Side-chain changes in a nanobody designed against a bacterial integrase

The target was an integrase family protein from Pseudomonadota: MLTDTAIKALKAQKKLYKVSDRDGMYVVVQPSGAIVFRYDYRLNGRRETLTLGRYGPDGLSLARAREKLIDAKRAISEGRSPAQEKQHDKRRLKEAKRFGEFGEKWFQESRMADSTRAMRRSIYERDILPTFRNRLLTEITPDDLRMMCGKVKDRGAPATAVHVRDIVKLIFAFAILYGEKVANPADEVGPASIATFVPKDRSLSPAEMAPRSP

The starting binder was this nanobody, numbered sequentially along its chain: QVQLVESGGGLVQAGGSLRLSCAASGSIFSNSLMGWYRQAPGKERELVAAITSDGLTMYADSVKGRFTISRDNAKNTVYLQMNSLKPEDTAVYYCNFIRGYRRGGIQLIDSYWGKGTPVTVSS

Modelled complex:
């Protein structure tokens, strides 16, 4: 079992070496002198290694590393890979991103037919981007999406309103799959509720009766 | 809780087809996002395809309409049909279940991974 005093006394050698603590955690002393906490485990028949962090004032204390080990062991007991979750979190922390950035990446990286892409791009630029472009993903709520879909429906375009909801859902799903820790606001806005919504005792507005402009 | 069981991997010649399955044992989460990822040796894991709870699909450009994701909610199973396979499709394929929700304004994510099923495409 290690102490802070014992870790501070470790000296770099020509090759990296390991020193055990407790509960399966160890430190790796690198030739550079960097000291890193690690934990090896098995999950689903595979051997994985989790790096908990670097020892020192810019990183982890021994006590904090042991706390992180407890969290990692809990994840493993629940069938989750802490190493894979750390990799997802690392990608997310690389970039603070707004909705418009994920929308552009989704259009660039997703396969779709040229006609579908053109239709979705037109709706995205007209009905979604003016409101959502610069919003953080965490700031966009189901009510924001309902209001956006309602505005499109009220101008006489209920099929387009369903496309608005679907495009937002796909962009959020894309962001989530690439590691963003957000709830998808469209999960609470069903496509059937948009398509079948008819306000009680409502007359059609002039926009719903008039020919569409560009 | 939720256990994911992948099947359908193996060795296939270039141009061939495989169908991967991922069955969830236990309760399926409503509003779950389900996806397939792949990881070749020495490379980062990458998204291949995903499907939302209500059937919207996404595909990585690299699979160019060769792959089809589908979902059977009654069986708690997601499928990946892989056609016209190429040697560069060689990887371990992982299925993933993700459920996001809000509690008191805080965003929460539950994420579950399968153990992986290896796919080898020989030339």
């Amino acid at each position: 079992m290690l102490t802070d005093t014992a870790i501070k006394a470790l000296k770099a050698q020509k090759k990296l070496y390991k020193v055990s603590d407790r509960d399966g955690m160890y430190v790796v002393v690198q030739p550079s002198g960097a000291i890193v906490f690690r934990y090896d485990y098995r999950l689903n028949g595979r051997r994985e290694t989790l790096t908990l962090g670097r020892y020192g004032p810019d990183g982890l204390s021994l006590a904090r590393a042991r706390e992180k080990l407890i969290d990692a062991k809990r994840a493993i007991s629940e069938g989750r890979s802490p190493a894979q979750e750390k990799q997802h979190d690392k990608r997310r922390l690389k970039e603070a991103k707004r909705f418009g950035e994920f929308g552009e990446k989704w259009f660039q990286e997703s396969r779709m037919a040229d006609s579908t892409r053109a239709m979705r791009r037109s709706i995205y630029e007209r009905d979604i981007l003016p409101t959502f472009r610069n919003r953080l993903l965490t700031e966009i709520t189901p009510d924001d999406l309902r209001m956006m879909c309602g505005k499109v429906k009220d101008r006489g375009a209920p099929a387009t309103a369903v496309h608005v909801r679907d495009i937002v859902k796909l962009i959020f799903a894309f962001a989530i799959l690439y590691g963003e820790k957000v709830a998808n606001p469209a999960d609470e806005v069903g496509p059937a509720s948009i398509a079948t919504f008819v306000p009680k005792d409502r007359s059609l507005s002039p926009a719903e009766m008039a020919p569409r402009s560009p | 809780q939720v256990q994911l069981v992948e099947s359908g991997g193996g060795l296939v010649q270039a141009g061939g087809s495989l169908r991967l399955s991922c069955a969830a044992s236990g309760s399926i989460f409503s509003n779950s996002l389900m996806g397939w990822y792949r990881q070749a040796p020495g490379k980062e894991r990458e998204l291949v395809a995903a499907i939302t709870s209500d059937g919207l699909t996404m595909y990585a450009d690299s699979v160019k309409g060769r792959f089809t994701i589908s979902r059977d909610n009654a069986k708690n199973t997601v499928y990946l049909q892989m056609n016209s396979l190429k040697p560069e499709d060689t990887a371990v394929y992982y299925c993933n279940f993700i459920r996001g929700y809000r509690r008191g304004g805080i965003q929460l994510i539950d994420s579950y991974w399968g153990k992986g099923t290896p796919v080898t495409v020989s030339s």

All structures and outcomes were computed rather than measured, with each effect inferred by comparing predicted interfaces.

Trial 1 made the change I109->T in CDR3, and the binder formed a stronger predicted interaction than the starting design. Isoleucine had rested against target K181 and V182, whereas the smaller threonine kept only K181. A polar side chain may suit the surroundings of that charged loop residue, although the contacts alone did not explain the gain. This variant became the current lead.

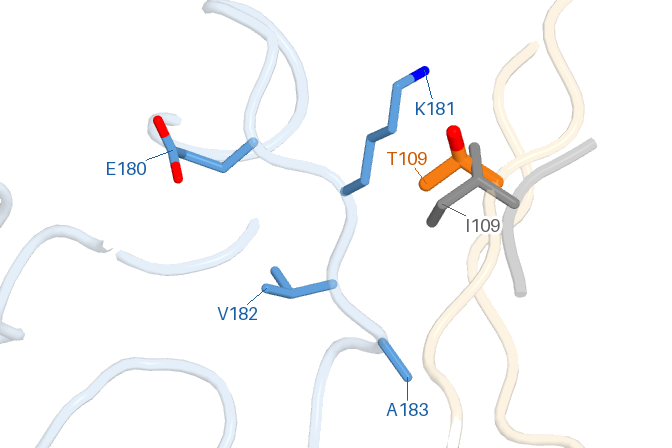
I109->T beside target K181 and V182, with the old side chain gray, the new one orange and target residues blue. Each close-up shows one of several predicted models, with close polar atoms joined by dashes; the description keeps to bonds found in a majority of the models.

Trial 2 combined L33->M, T52->R, L56->Y and G100->S, and predicted affinity fell far below that of the current lead. Binder L33 had lain against target A173, I176 and L177, while binder T52 and L56 both met target K169. The variant could not be placed reliably. Crowding, or repulsion between arginine and that lysine, was plausible, but no single change could be blamed.

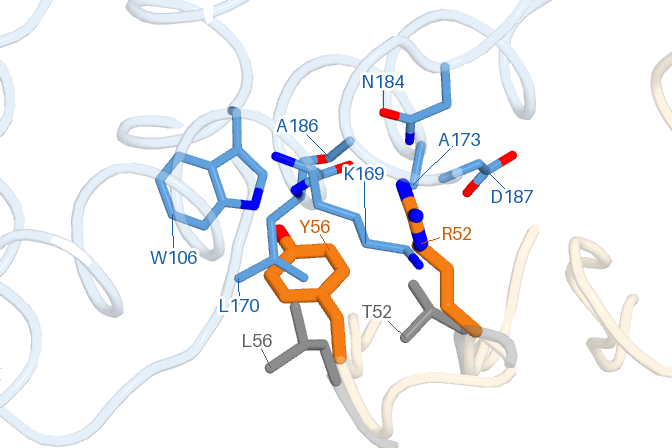
L56->Y and T52->R, overlaid on the earlier pose, near target K169, L170 and A173.

In trial 3, the L108->G variant bound more favorably in the model than the current lead. This CDR3 leucine had made no lasting contact, and glycine only grazed target K181, V182 and A183. Elsewhere, binder R102 gained packing against target A183, while binder N31 lost contact with target D187. Removing an idle side chain may have let the loop settle differently. The change was kept.

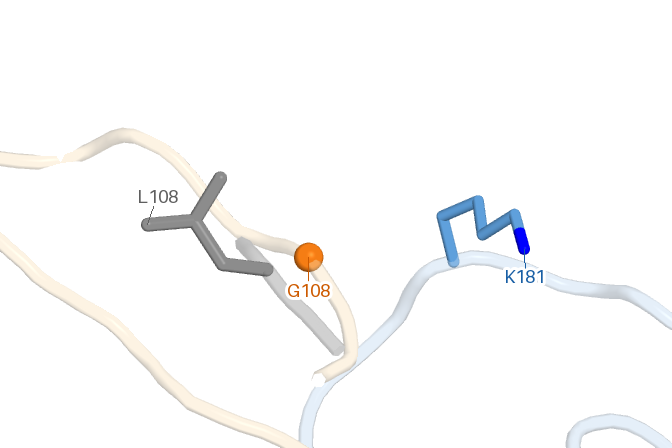
L108->G beside target K181.

Carrying L56->G, G100->L, G108->L and T109->R in trial 4, the binder formed a far weaker predicted interaction than the current lead. No dependable pose emerged. The set removed the side chain covering target D166, K169 and L170, reversed the previous change and put a positive charge near target K181. Any of these, or the added bulk at binder position 100, could have contributed.

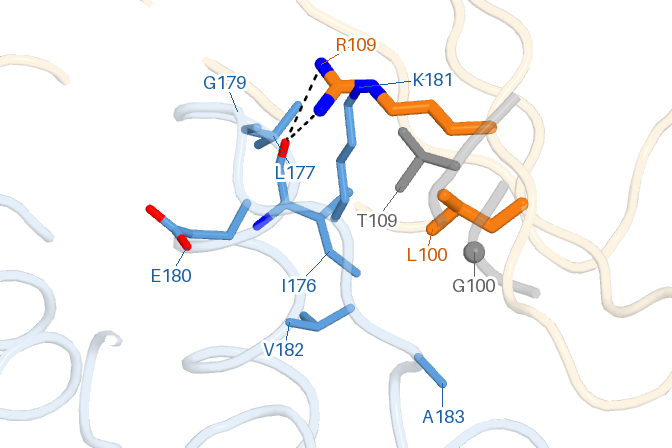
T109->R and G100->L near target I176, K181, V182 and A183.

Trial 5 tested G100->S alone, and predicted affinity stayed about level with the current lead. The CDR3 glycine had only brushed target V182 and A183, whereas serine formed a hydrogen bond to target D187. Such a bond may merely repay the cost of taking both partners away from water. The change was not adopted here.

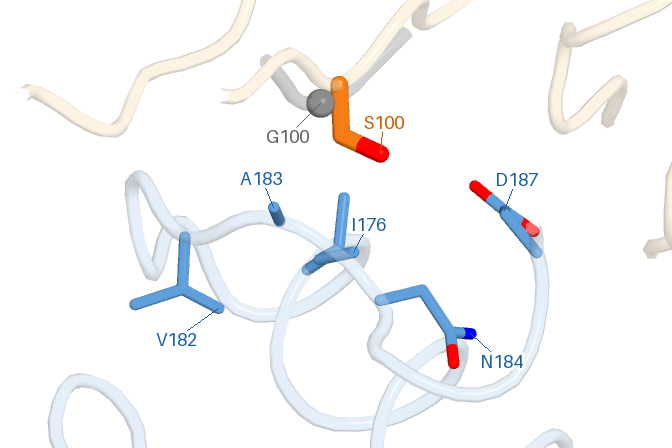
G100->S near target V182, A183 and D187.

In trial 6, the variant with M34->I, Y59->K, G100->S and S111->D was modelled to bind more favorably than the current lead. Binder position 34 still made no steady contact, and position 59 kept its backbone hydrogen bond with target R111. Binder S100 again bonded to target D187, and binder D111 came just within reach of target K181, suggesting a weak charge attraction. Binder M58 also gained packing against target L177. The serine had not helped alone and the others were not isolated, so credit belonged to the set, which was carried forward.

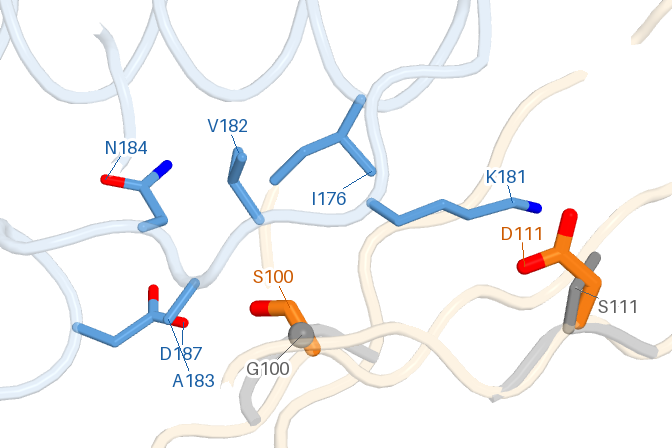
G100->S and S111->D near target K181, A183 and D187.

With L33->Q, L56->F, I98->F and S100->T in trial 7, the predicted interaction was much weaker than that of the current lead. Glutamine bonded to the backbone of target A173 but left I176. Binder F56 lost target K169, binder F98 traded target L177 for K181, and threonine lacked the bond to target D187. The pose shifted and the backbone bond to target R111 disappeared, suggesting that the new shapes together fitted poorly.

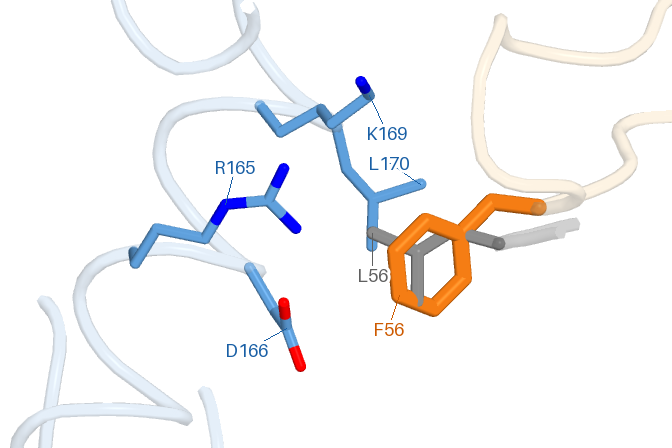
L56->F near target D166, K169 and L170.

Trial 8 introduced L33->F, A50->V, G108->Y and T109->E, and computed affinity declined steeply from the current lead. Binder L33 and A50 had both met target L177, while binder G108 and T109 lay by target K181. Larger side chains may have overfilled these sites, but without a trustworthy pose the cause remained open.

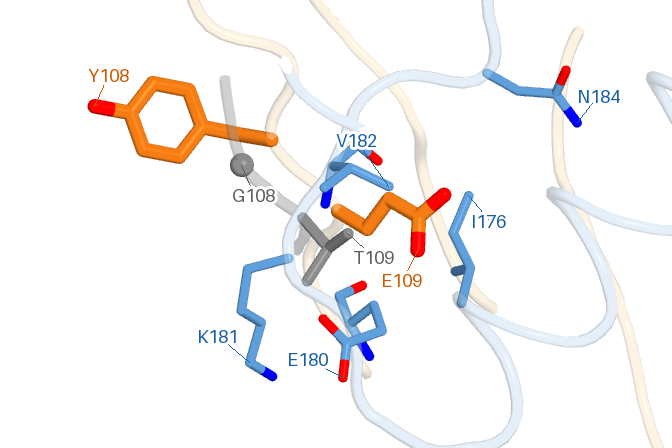
T109->E and G108->Y, overlaid on the earlier pose, near target E180, K181 and V182.

In trial 9, the S53->A variant was predicted to bind about as favorably as the current lead. The CDR2 serine had formed a hydrogen bond to target K169, and alanine made no stable contact. That bond appeared dispensable, perhaps because binder D54 already paired with the same lysine. The current lead retained serine.

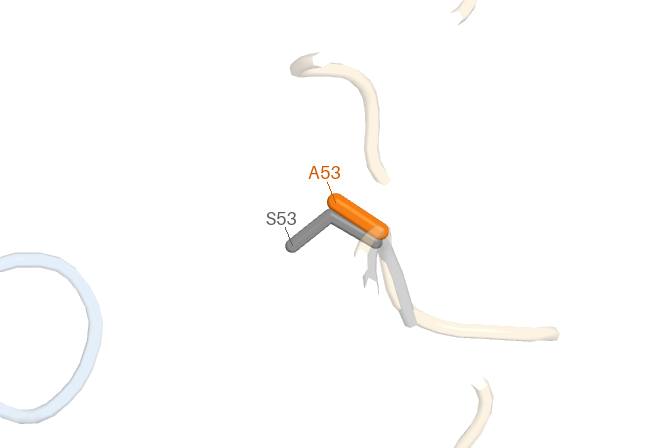
S53->A, with the old binder overlaid on the new pose.

Carrying S53->G, L56->T, S100->V and Y101->R in trial 10, the binder had a far weaker modelled interaction than the current lead. Its placement was too uncertain to assign contacts. The serines bonding to target K169 and D187 were gone, but each bond had mattered little when tested alone. Shortening binder L56 was therefore a reasonable suspect, though this trial did not isolate it.

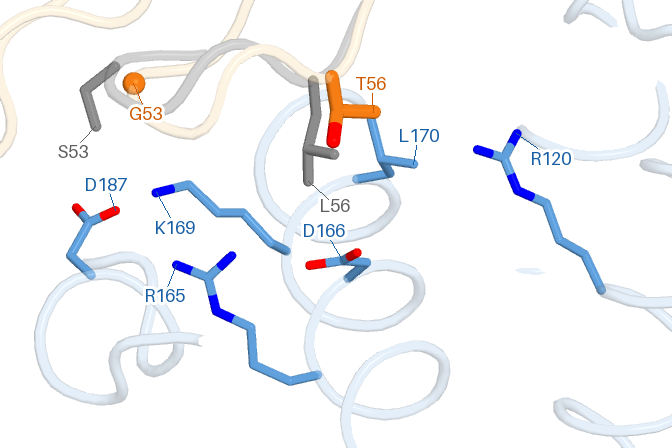
L56->T and S53->G, overlaid on the earlier pose, near target D166, K169 and L170.

Trial 11 made the single CDR2 change L56->D, and predicted affinity dropped far below the current lead. Leucine had spanned target D166, K169 and L170. Aspartate formed a salt bridge with K169, but lost L170 and brought a negative charge close to D166. Binder T52 and S53 also lost their hold on target K169. Repulsion and lost hydrophobic packing probably outweighed the new ion pair.

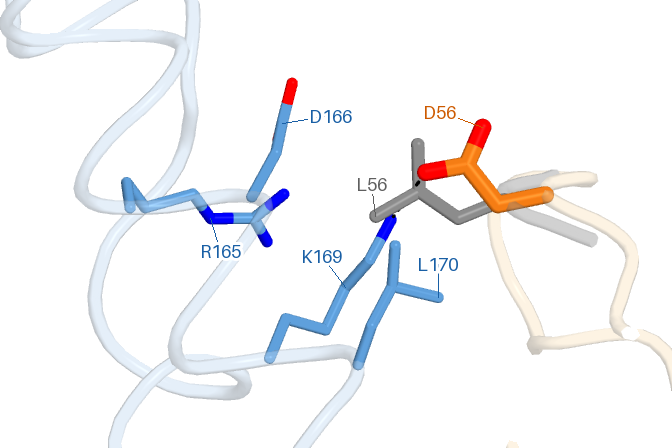
L56->D near target D166, K169 and L170.

In trial 12, the G35->D variant bound far less favorably in the model than the current lead. Glycine had sat at the edge of target L177. With aspartate, the binder adopted a different pose, forming a salt bridge to target R91. The original arrangement probably could not accommodate a larger, charged group beside that leucine.

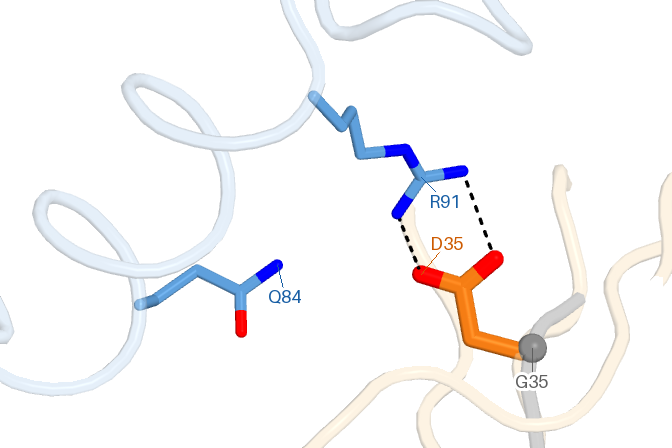
G35->D near target Q84 and R91, with the old binder overlaid on the new pose.

With L56->I in trial 13, the predicted interaction was weaker than that of the current lead. Isoleucine kept target D166 and L170 but no longer reached K169, which also lost its bond to binder S53. Since isoleucine is as large as leucine but branches closer to the backbone, shape appeared to matter here as well as hydrophobicity.

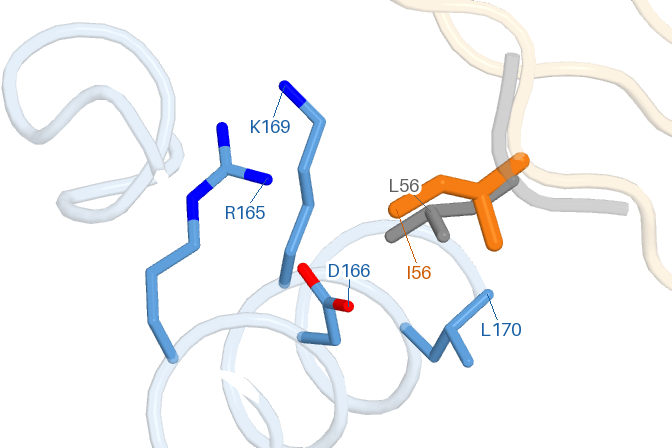
L56->I near target D166, K169 and L170.

Trial 14 combined L33->D, M58->F, Y101->G and G108->V, and expected affinity showed a large decline from the current lead. Aspartate gave up leucine's packing against target A173, I176 and L177. Phenylalanine kept target F174 but exchanged L170, A173 and L177 for W106, E109 and S110. The CDR3 changes involved only marginal contacts. Uncovering the hydrophobic helix face was a likely cause, though the effects could not be separated.

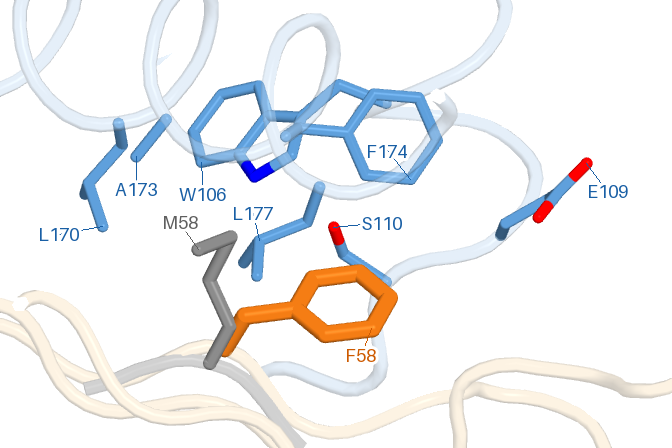
M58->F near target W106, E109, S110 and F174.

In trial 15, the M58->L variant was computed to bind about as favorably as the current lead. This CDR2 leucine retained target L170 and F174 while losing A173 and L177, suggesting that the retained hydrophobic contacts were sufficient at this position. Methionine stayed in the current lead.

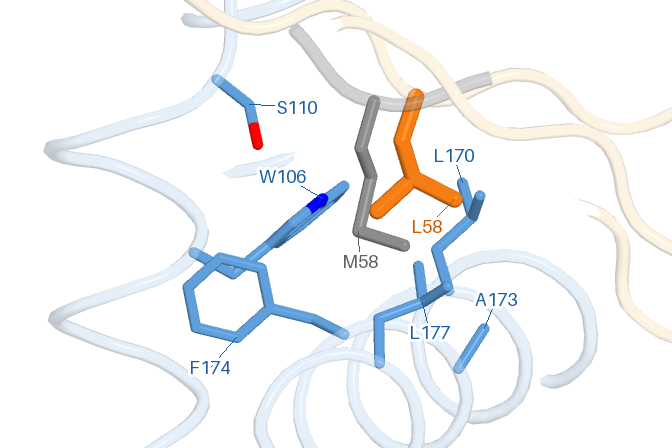
M58->L near target L170, A173, F174 and L177.

Carrying A50->W in trial 16, the binder formed a weaker predicted interaction than the current lead. The CDR2 alanine had touched only target L177, and tryptophan added W106 and F174. However, binder M58 moved off target A173, F174 and L177 toward W106 and S110. The large ring seemed to gain its contacts by displacing a well-seated neighbor.

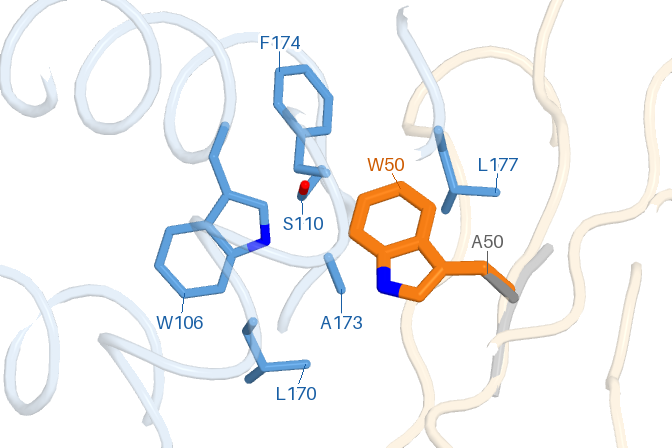
A50->W near target W106, F174 and L177.

Trial 17 tested L56->K, and predicted affinity declined from the current lead. Lysine kept the packing against target D166 and L170 and formed a salt bridge to D166, but lost K169. The contacts of binder M58 with target L177 and binder S100 with target D187 also vanished. As with aspartate, an ion pair apparently could not replace leucine's fit.

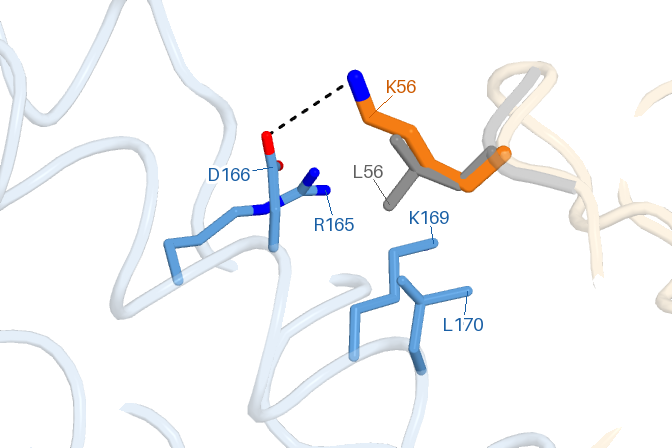
L56->K near target D166, K169 and L170.

The best design came from trial 6. It carried M34->I, Y59->K, G100->S, L108->G, I109->T and S111->D, and was predicted to bind far better than the start, with a confidently modelled interface.

Its sequence was: QVQLVESGGGLVQAGGSLRLSCAASGSIFSNSLIGWYRQAPGKERELVAAITSDGLTMKADSVKGRFTISRDNAKNTVYLQMNSLKPEDTAVYYCNFIRSYRRGGIQGTDDYWGKGTPVTVSS

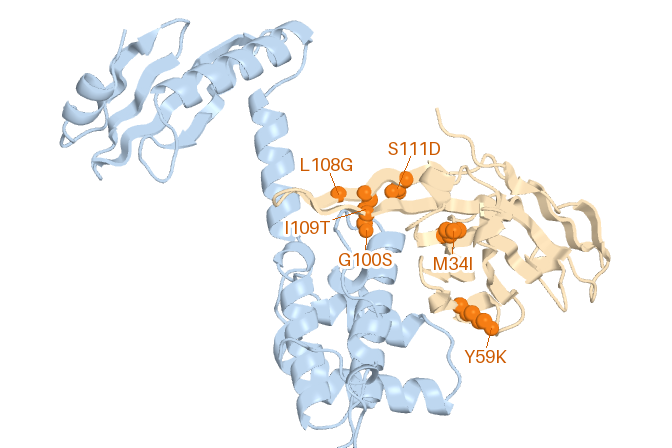
The final complex, with the target pale blue, the binder pale orange and side chains differing from the start as orange spheres.

Overall, the predictions favored a close hydrophobic fit over the target's helical L170, A173, F174, I176 and L177, supplied by binder L33, L47, A50, L56, M58 and I98. Single changes supported leucine at binder position 56, methionine or leucine at 58, and small residues at 35 and 50. Around this core, binder D54 paired with target R165 and K169, binder K59 and D61 made backbone bonds to target R111 and E109, and binder R102 and Q107 bonded to the target backbone at I140, T138 and A183.

Beside the target loop from K181 to A183, the predictions favored glycine at binder position 108 and threonine at 109 over larger hydrophobic residues, while the hydrogen bonds of binder S53 and S100 made little difference alone. They argued against charge or branching near the backbone at binder position 56, aspartate at 35, a bulky ring at 50, and replacing several core residues at once.